User: What chemical problem does this site pose for an antibody? The target is an NAD dependent epimerase/dehydratase family protein from Enterococcus.

Target sequence: MNKRVVIFGGSGFVGQSIAKQLATAEYQVISISRSGKPKQVEPWMEQVTWVRADVFTPTDWQEHVKSGDVLIDAIGLLVENKAKQLTYQRYHYELVKLMVASLGSSQPDLFIYVSAAHGLPFHQGYLYWKKQAEAFLEKQSFPVAFIKPSLLYGEGRKYSRAMARMILFSKKLPIIQQALTPIKPQPVEKVGVAVQQAIKQSLKGDRYES

Starting Fv: VH: EVQLVESGGGLVQPGKSLKLSCEASGFTFSDYNMHWVRQAPGRGLESVAYIHKRSTKIKYADAVKGRFTVSRDNAKNLLFLQMNILKSEDTAMYYCARQPGKRLYWGQGTMVTVSS VL: DIQMTQSPSSLPASLGDRVTINCQASQDIYGAVNWYQQKPGKAPKLLIYYANKLEDGVPSRFSGSGSGRDSSFTISSLESEDIGSYYCQQGSELPLTFGPGTKLEIK

Computed backbone of the complex, before any changes:
Amino acid sequence: MNKRVVIFGGSGFVGQSIAKQLATAEYQVISISRSGKPKQVEPWMEQVTWVRADVFTPTDWQEHVKSGDVLIDAIGLLVENKAKQLTYQRYHYELVKLMVASLGSSQPDLFIYVSAAHGLPFHQGYLYWKKQAEAFLEKQSFPVAFIKPSLLYGEGRKYSRAMARMILFSKKLPIIQQALTPIKPQPVEKVGVAVQQAIKQSLKGDRYES
Amino acid sequence: EVQLVESGGGLVQPGKSLKLSCEASGFTFSDYNMHWVRQAPGRGLESVAYIHKRSTKIKYADAVKGRFTVSRDNAKNLLFLQMNILKSEDTAMYYCARQPGKRLYWGQGTMVTVSS
Amino acid sequence: DIQMTQSPSSLPASLGDRVTINCQASQDIYGAVNWYQQKPGKAPKLLIYYANKLEDGVPSRFSGSGSGRDSSFTISSLESEDIGSYYCQQGSELPLTFGPGTKLEIK
């Protein structure tokens, strides 16, 4: 009798870390993402229900969300492209409002939003629109948790891994330390662990038979 | 049959305290978010307090923040509203309400009159 | 907080009339609007939820619609038992907020 967890964006970089952590911990994991099941298949992925859906089209995914679910928004946009309607406002804030509105009468036990610890240099609006989503979620009747990672690196992003190492080395240089101080590179696996801990803490006192 | 029965209302002087109770029956109380909603005589409905089914989220109307405390005892099927530093504008019928989804089902209310 | 406005504030009507009450939120509420009837001395009673869904046991002469910020409530043919006050309520965000009410009276 496993707790259901629905991950929006479960096939992405952050989403896979969350999905792997929770599937390994025997949660019933459902991923809703545009691409569906990842191309490079790993053994843990067989434990996940991969739903191919456009999250901006609620009729594609609403049937996969039920009352009592834990919902996780792992969808994020690093770099804007306004010509393709890839904006921080749309992906960090408007999408969250659409998700919540599309729940209808469904009531999640917990909504986890992957936010951010800090802004991105030269990417104005990145943190602002994540904070607008946080404020919106705080006004919902269901409990919320915010996971606020810094720069994430991992096996699926070799560029991010190299950048994290360069930032850690550069912080030892006095001249540039001030510009990089808020950026604390961390492995993407820590997001999955933090999400699992947030689920455990929020559902403390619920009685689930093992 | 679902029932919500409020109690603890009465006449009280400004500055004093009062504790309201709501006893739930006919449903699994620990499954539902709960509200206190009030209605001053001849006036409309006003949310007072919200408490999540696990007490993990609590919200208050601005007019009562710092003075009122909502709590629940899921083992005893009880919802409470501790009202401190009562003011004449707190005079109202106080309703206990169960929230399945985004809608409300109401008890019959208990009257609180704050008057010198 | 989401402010709810409601019109008209008072509605005298004749038996058999079609009556409509309008409600507007200060921001999008995405169809999360409910309608309650309150008779004198009684607790509010849910009639319509999620803009257009009829509560069990409520007569089919009651209906609702709504999108975005706007919603309406309709009684297709007014009956004498329908006198009372009617409130819209948004369920989109805490605190839950109510319209100021419409007092429905039979002429």

Reply: The site mixes helices and loops, with hydrophobic side chains among charged ones and exposed backbone. A binder must cover the greasy parts while replacing the hydrogen bonds that polar groups lose with water. All structures and binding effects here are computed, not measured. H: and L: mark the heavy and light chains, each numbered sequentially, and unprefixed residues belong to the target.

User: What does H:R54G do in CDR-H2?

Reply: It is predicted to be harmless. H:Arg54 hydrogen-bonds to the backbone of Asp109 and Ser202, whereas glycine makes no lasting contact. Those bonds seem dispensable, perhaps because water serves as well. The starting sequence remains the working design.

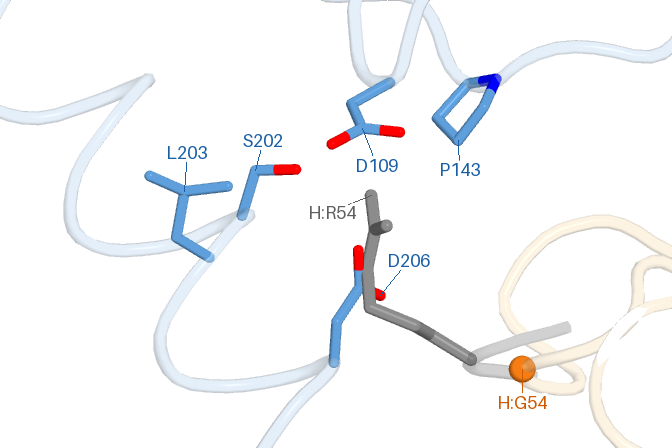
H:R54G near Asp109 and Ser202, with the old side chain gray, the new residue orange and the target blue. In every panel, a dashed line is a polar contact in that particular model; the text follows the consensus of the predictions, so the two can differ.

User: And L:Y50R, in CDR-L2?

Reply: It comes out neither ahead nor behind in the prediction and is not kept. Arginine rests against Gly104 as tyrosine does, but loses the hydrogen bond to its backbone. The salt bridge from H:Lys53 to Asp109 also goes. Covering Gly104 may matter more than bonding to it.

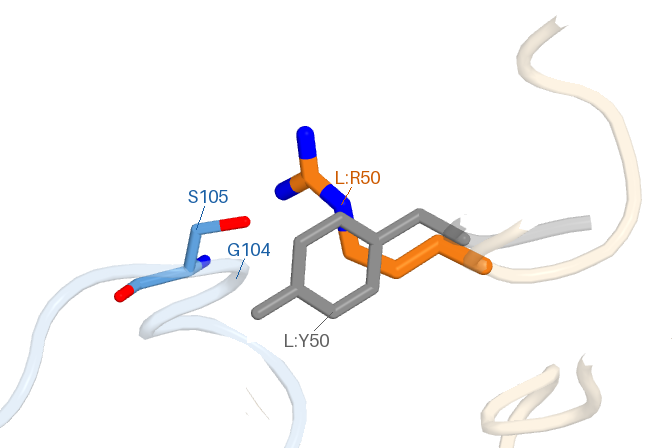
L:Y50R beside Gly104 and Ser105.

User: How about H:G101N + L:Y30W + L:L94Q?

Reply: This candidate is predicted to weaken binding greatly and is dropped. L:Tyr30 lies against Lys97 and Ala101 on a helix, while tryptophan holds only Ala101. L:Gln94 keeps the backbone bond to Lys139 but trades leucine's packing along Lys139 to Ser141 for a hydrogen bond to Ser141. H:Asn101 stays peripheral. Lost packing is a plausible cause, though no single mutation can be blamed.

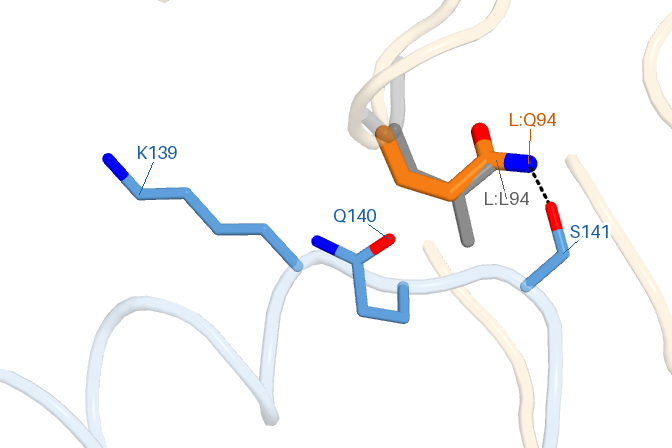
L:L94Q beside Lys139, Gln140 and Ser141.

User: What happens with H:H52Y in CDR-H2?

Reply: It is expected to help, and it enters the working design. Histidine touches Pro143, while tyrosine spans both Phe142 and Pro143, as H:Lys57 gives up its packing against Phe142. The larger ring probably covers this hydrophobic stretch of loop better.

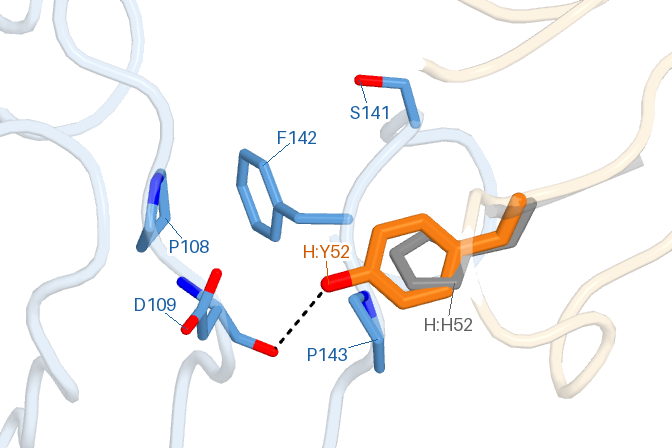
H:H52Y beside Phe142 and Pro143.

User: What about H:R54G on this background?

Reply: Again the mutation is predicted to be harmless. Here the arginine only brushes Asp109, Ser202, Leu203 and Gly205, so glycine has little to lose. The working design keeps H:Arg54.

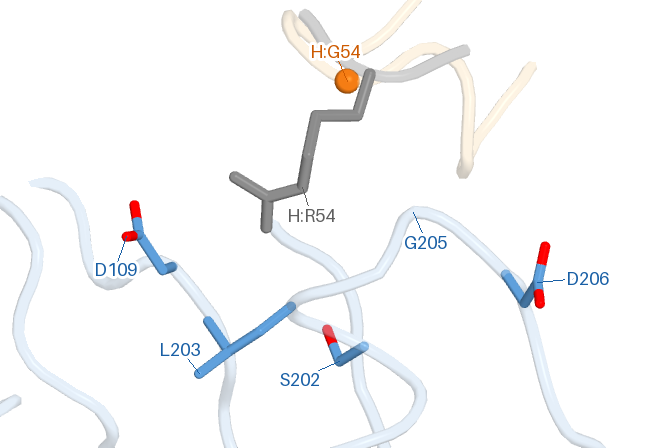
H:R54G near Asp109, Ser202, Leu203 and Gly205.

User: And H:Y50L + H:Y52G + H:K57L, all in CDR-H2?

Reply: The candidate comes out behind in the prediction and is set aside. H:Tyr50 loses its packing and backbone hydrogen bond at Ser141, and glycine leaves Phe142 and Pro143 without their ring. H:Leu57 touches Ser141 and Phe142 but cannot replace lysine's hydrogen bonds to the backbone of Glu138, Gln140 and Phe142. New bonds from H:Asn33 and H:Gln99 to Ser141 apparently fail to offset the combined loss.

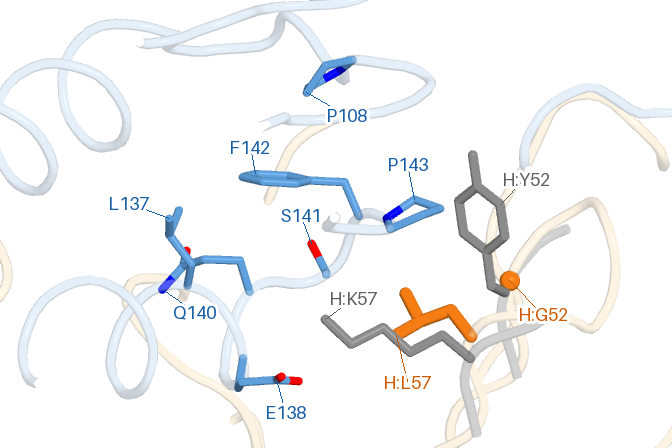
H:K57L and H:Y52G along the target's Glu138 to Pro143 stretch.

User: What of H:K53R + H:R54K + L:Y30Q?

Reply: Together they are expected to hurt, so none is kept. H:Arg53 preserves the salt bridge to Asp109, and H:Lys54 adds its own but approaches the like charge of Lys3. In CDR-L1, glutamine gives up tyrosine's hold on Lys97 and Ala101. The antibody also shifts on the target, so repulsion and lost packing are only possible explanations.

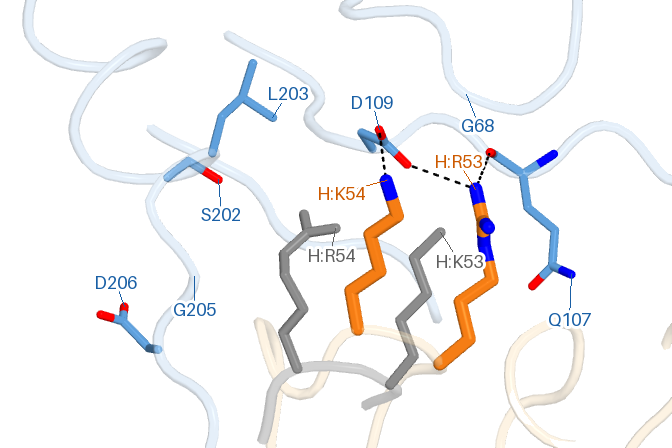
H:R54K and H:K53R near Asp109 and Ser202.

User: How does H:G101D fare in CDR-H3?

Reply: It is predicted to be neutral and is not adopted. Aspartate settles against Ser105 and Gln107, which glycine only grazes. It gains no hydrogen bond or salt bridge, so the extra contact may merely offset the cost of shielding a charge from water.

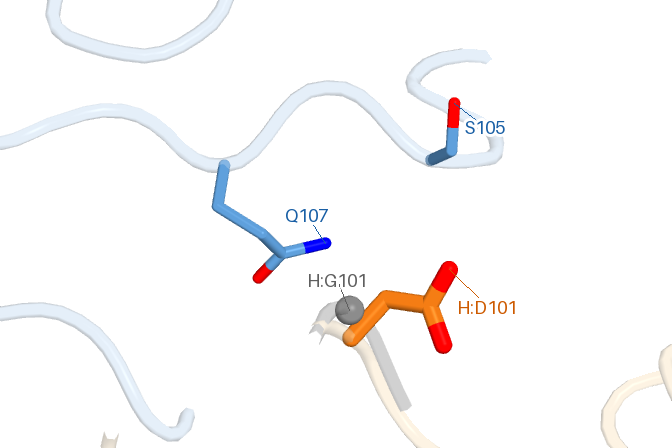
H:G101D beside Ser105 and Gln107.

User: And H:Y52D + H:K53H + L:L94Y?

Reply: This combination falls far behind in the prediction and is discarded. The antibody has no reliable placement, so new contacts cannot be described. The mutations remove the ring over Phe142 and Pro143, the lysine paired with Asp109, and the leucine against Gln140 and Ser141. Disturbing these together may be too much.

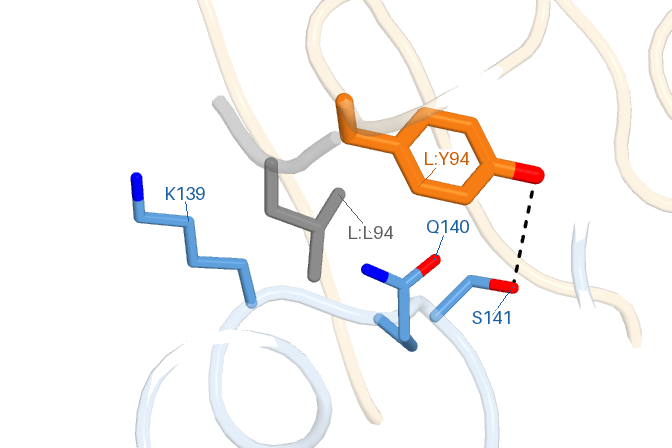
L:L94Y with Lys139, Gln140 and Ser141.

User: What does L:S92F do in CDR-L3?

Reply: It is predicted to strengthen binding and joins the working design. Serine hardly reaches Gln140 at this stage. Phenylalanine nestles against Lys97, Ala101 and Phe136, and its backbone hydrogen-bonds to Gln140. It likely fills a hydrophobic patch between helices that serine is too small and polar to cover.

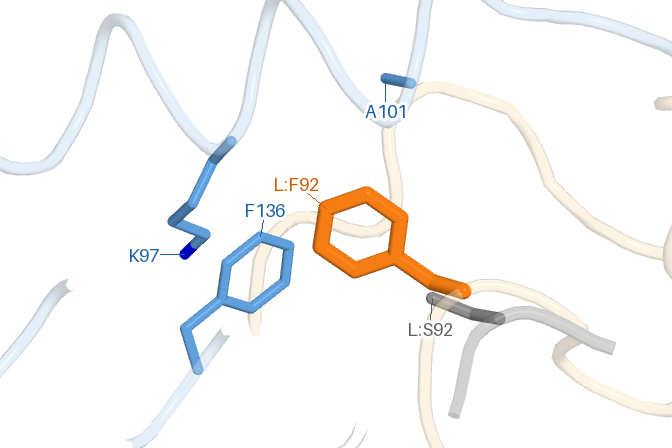
L:S92F with Lys97, Ala101 and Phe136.

User: And L:E55D, in CDR-L2?

Reply: It is expected neither to help nor to hurt. Neither acid keeps any contact with the target, and the charge is unchanged. The glutamate stays.

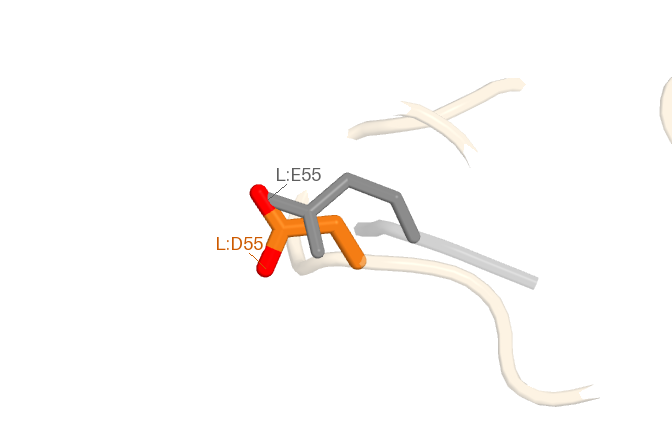
L:E55D, with no target residue close enough to draw.

User: How about H:K102L in CDR-H3?

Reply: The candidate comes out level in the prediction and is not carried forward. Lysine skims Val100, while leucine skims Gly104 and Gln107. A hydrophobic side chain presumably gains little without a snug surface to bury.

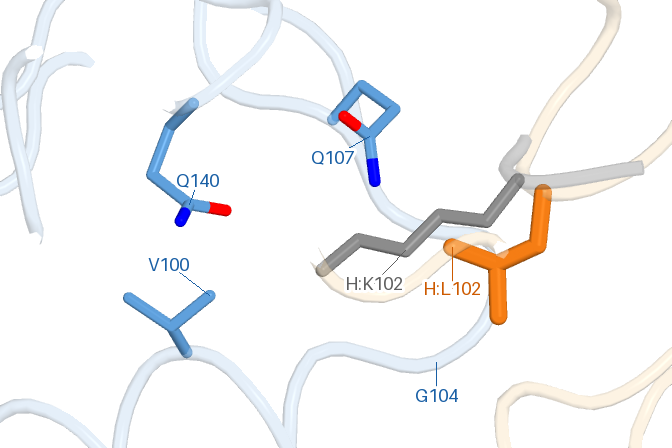
H:K102L near Val100, Gly104 and Gln107.

User: What about H:K57R, back in CDR-H2?

Reply: The swap is predicted to be harmless, and lysine stays. Arginine keeps the hydrogen bonds to the backbone of Glu138, Gln140 and Phe142 and adds packing against Phe142. Either long, positive donor seems to suit these backbone carbonyls.

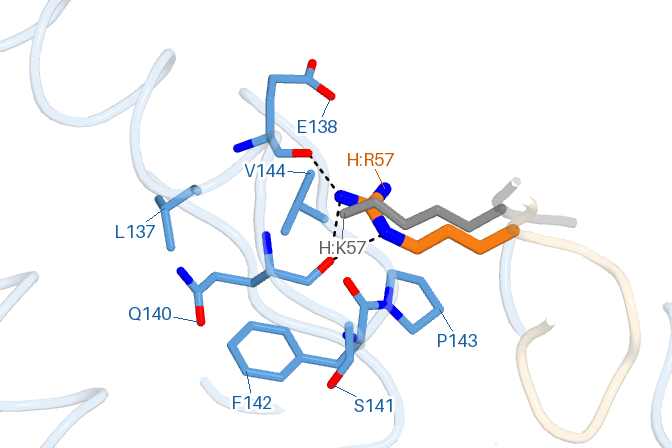
H:K57R beside Glu138, Gln140 and Phe142.

User: And L:A32V + L:F92L + L:L94H?

Reply: This candidate comes out ahead in the prediction and becomes the working design. In CDR-L1, valine reaches Ala101 where alanine makes no lasting contact. L:Leu92 lets go of Lys97 but keeps Ala101, Phe136 and the backbone bond to Gln140. L:His94 retains leucine's backbone bond to Lys139 and packing against Lys139 and Gln140, while adding a hydrogen bond to Ser141. H:Gln99 and H:Lys102 also gain bonds, to Ser141 and Gln140 respectively. Adding polar contacts while preserving packing may explain the gain, which belongs to the set as a whole.

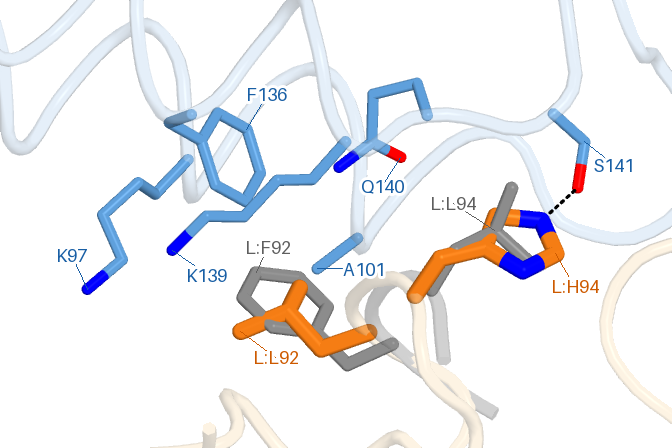
L:F92L and L:L94H with Ala101, Phe136 and Lys139 to Ser141.

User: What happens with H:Y50W + H:G101E + L:D28L?

Reply: The set is predicted to be harmful and is not kept. Tryptophan still leans on Ser141 but loses tyrosine's hydrogen bond to its backbone. H:Glu101 moves against Ser105 without a charge partner, and L:Leu28 only grazes Lys97, as aspartate does. The lost bond or unpaired charge could be responsible, despite new backbone contacts from H:Asn33 to Ser141 and H:Lys102 to Val100.

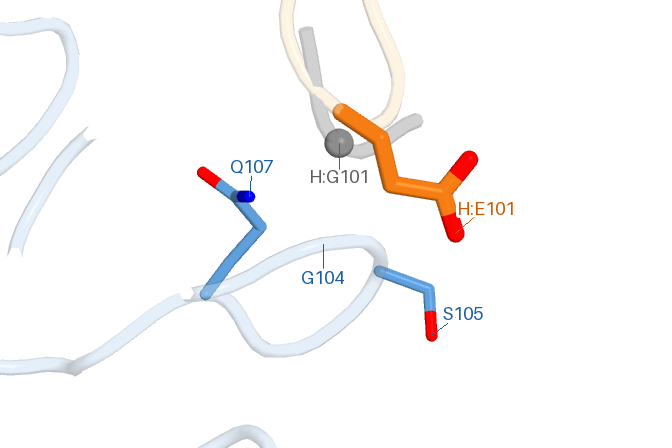
H:G101E near Gly104, Ser105 and Gln107.

User: Which design is best overall, and what does this target want?

Reply: The best carries H:H52Y + L:A32V + L:S92L + L:L94H. It comes out far ahead of the start in the prediction, with a confidently modelled interface.

Final Fv: VH: EVQLVESGGGLVQPGKSLKLSCEASGFTFSDYNMHWVRQAPGRGLESVAYIYKRSTKIKYADAVKGRFTVSRDNAKNLLFLQMNILKSEDTAMYYCARQPGKRLYWGQGTMVTVSS VL: DIQMTQSPSSLPASLGDRVTINCQASQDIYGVVNWYQQKPGKAPKLLIYYANKLEDGVPSRFSGSGSGRDSSFTISSLESEDIGSYYCQQGLEHPLTFGPGTKLEIK

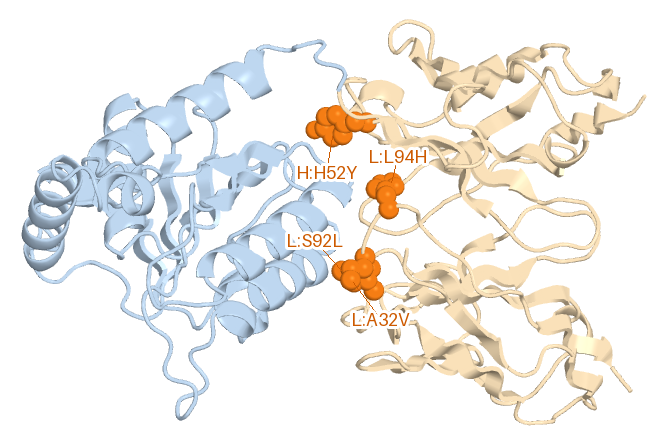
The final complex, with the target pale blue, the binder pale orange and the side chains that differ from the start as orange spheres.

The predictions favor covering two hydrophobic patches. Phe142 and Pro143 suit an aromatic ring at H:52. The helical surface around Ala101 and Phe136 suits leucine or phenylalanine at L:92, with L:Tyr30 and L:Val32 alongside in the best design. These two sites have the clearest evidence, since single mutations at H:52 and L:92 are each expected to help.

The stretch from Glu138 to Phe142 favors hydrogen-bond partners that also fit closely: tyrosine at H:50, lysine or arginine at H:57, and histidine at L:94. Asp109 pairs with positive side chains at H:53 and H:54, although H:Arg54 appears dispensable. The single substitutions at H:101, H:102, L:50 and L:55 bring no predicted gain.

The predictions argue against stripping the rings and donors from CDR-H2, and more tentatively against replacing H:Tyr50 or L:Tyr30. Those cautions all rest on combined mutations, so each position's share remains uncertain.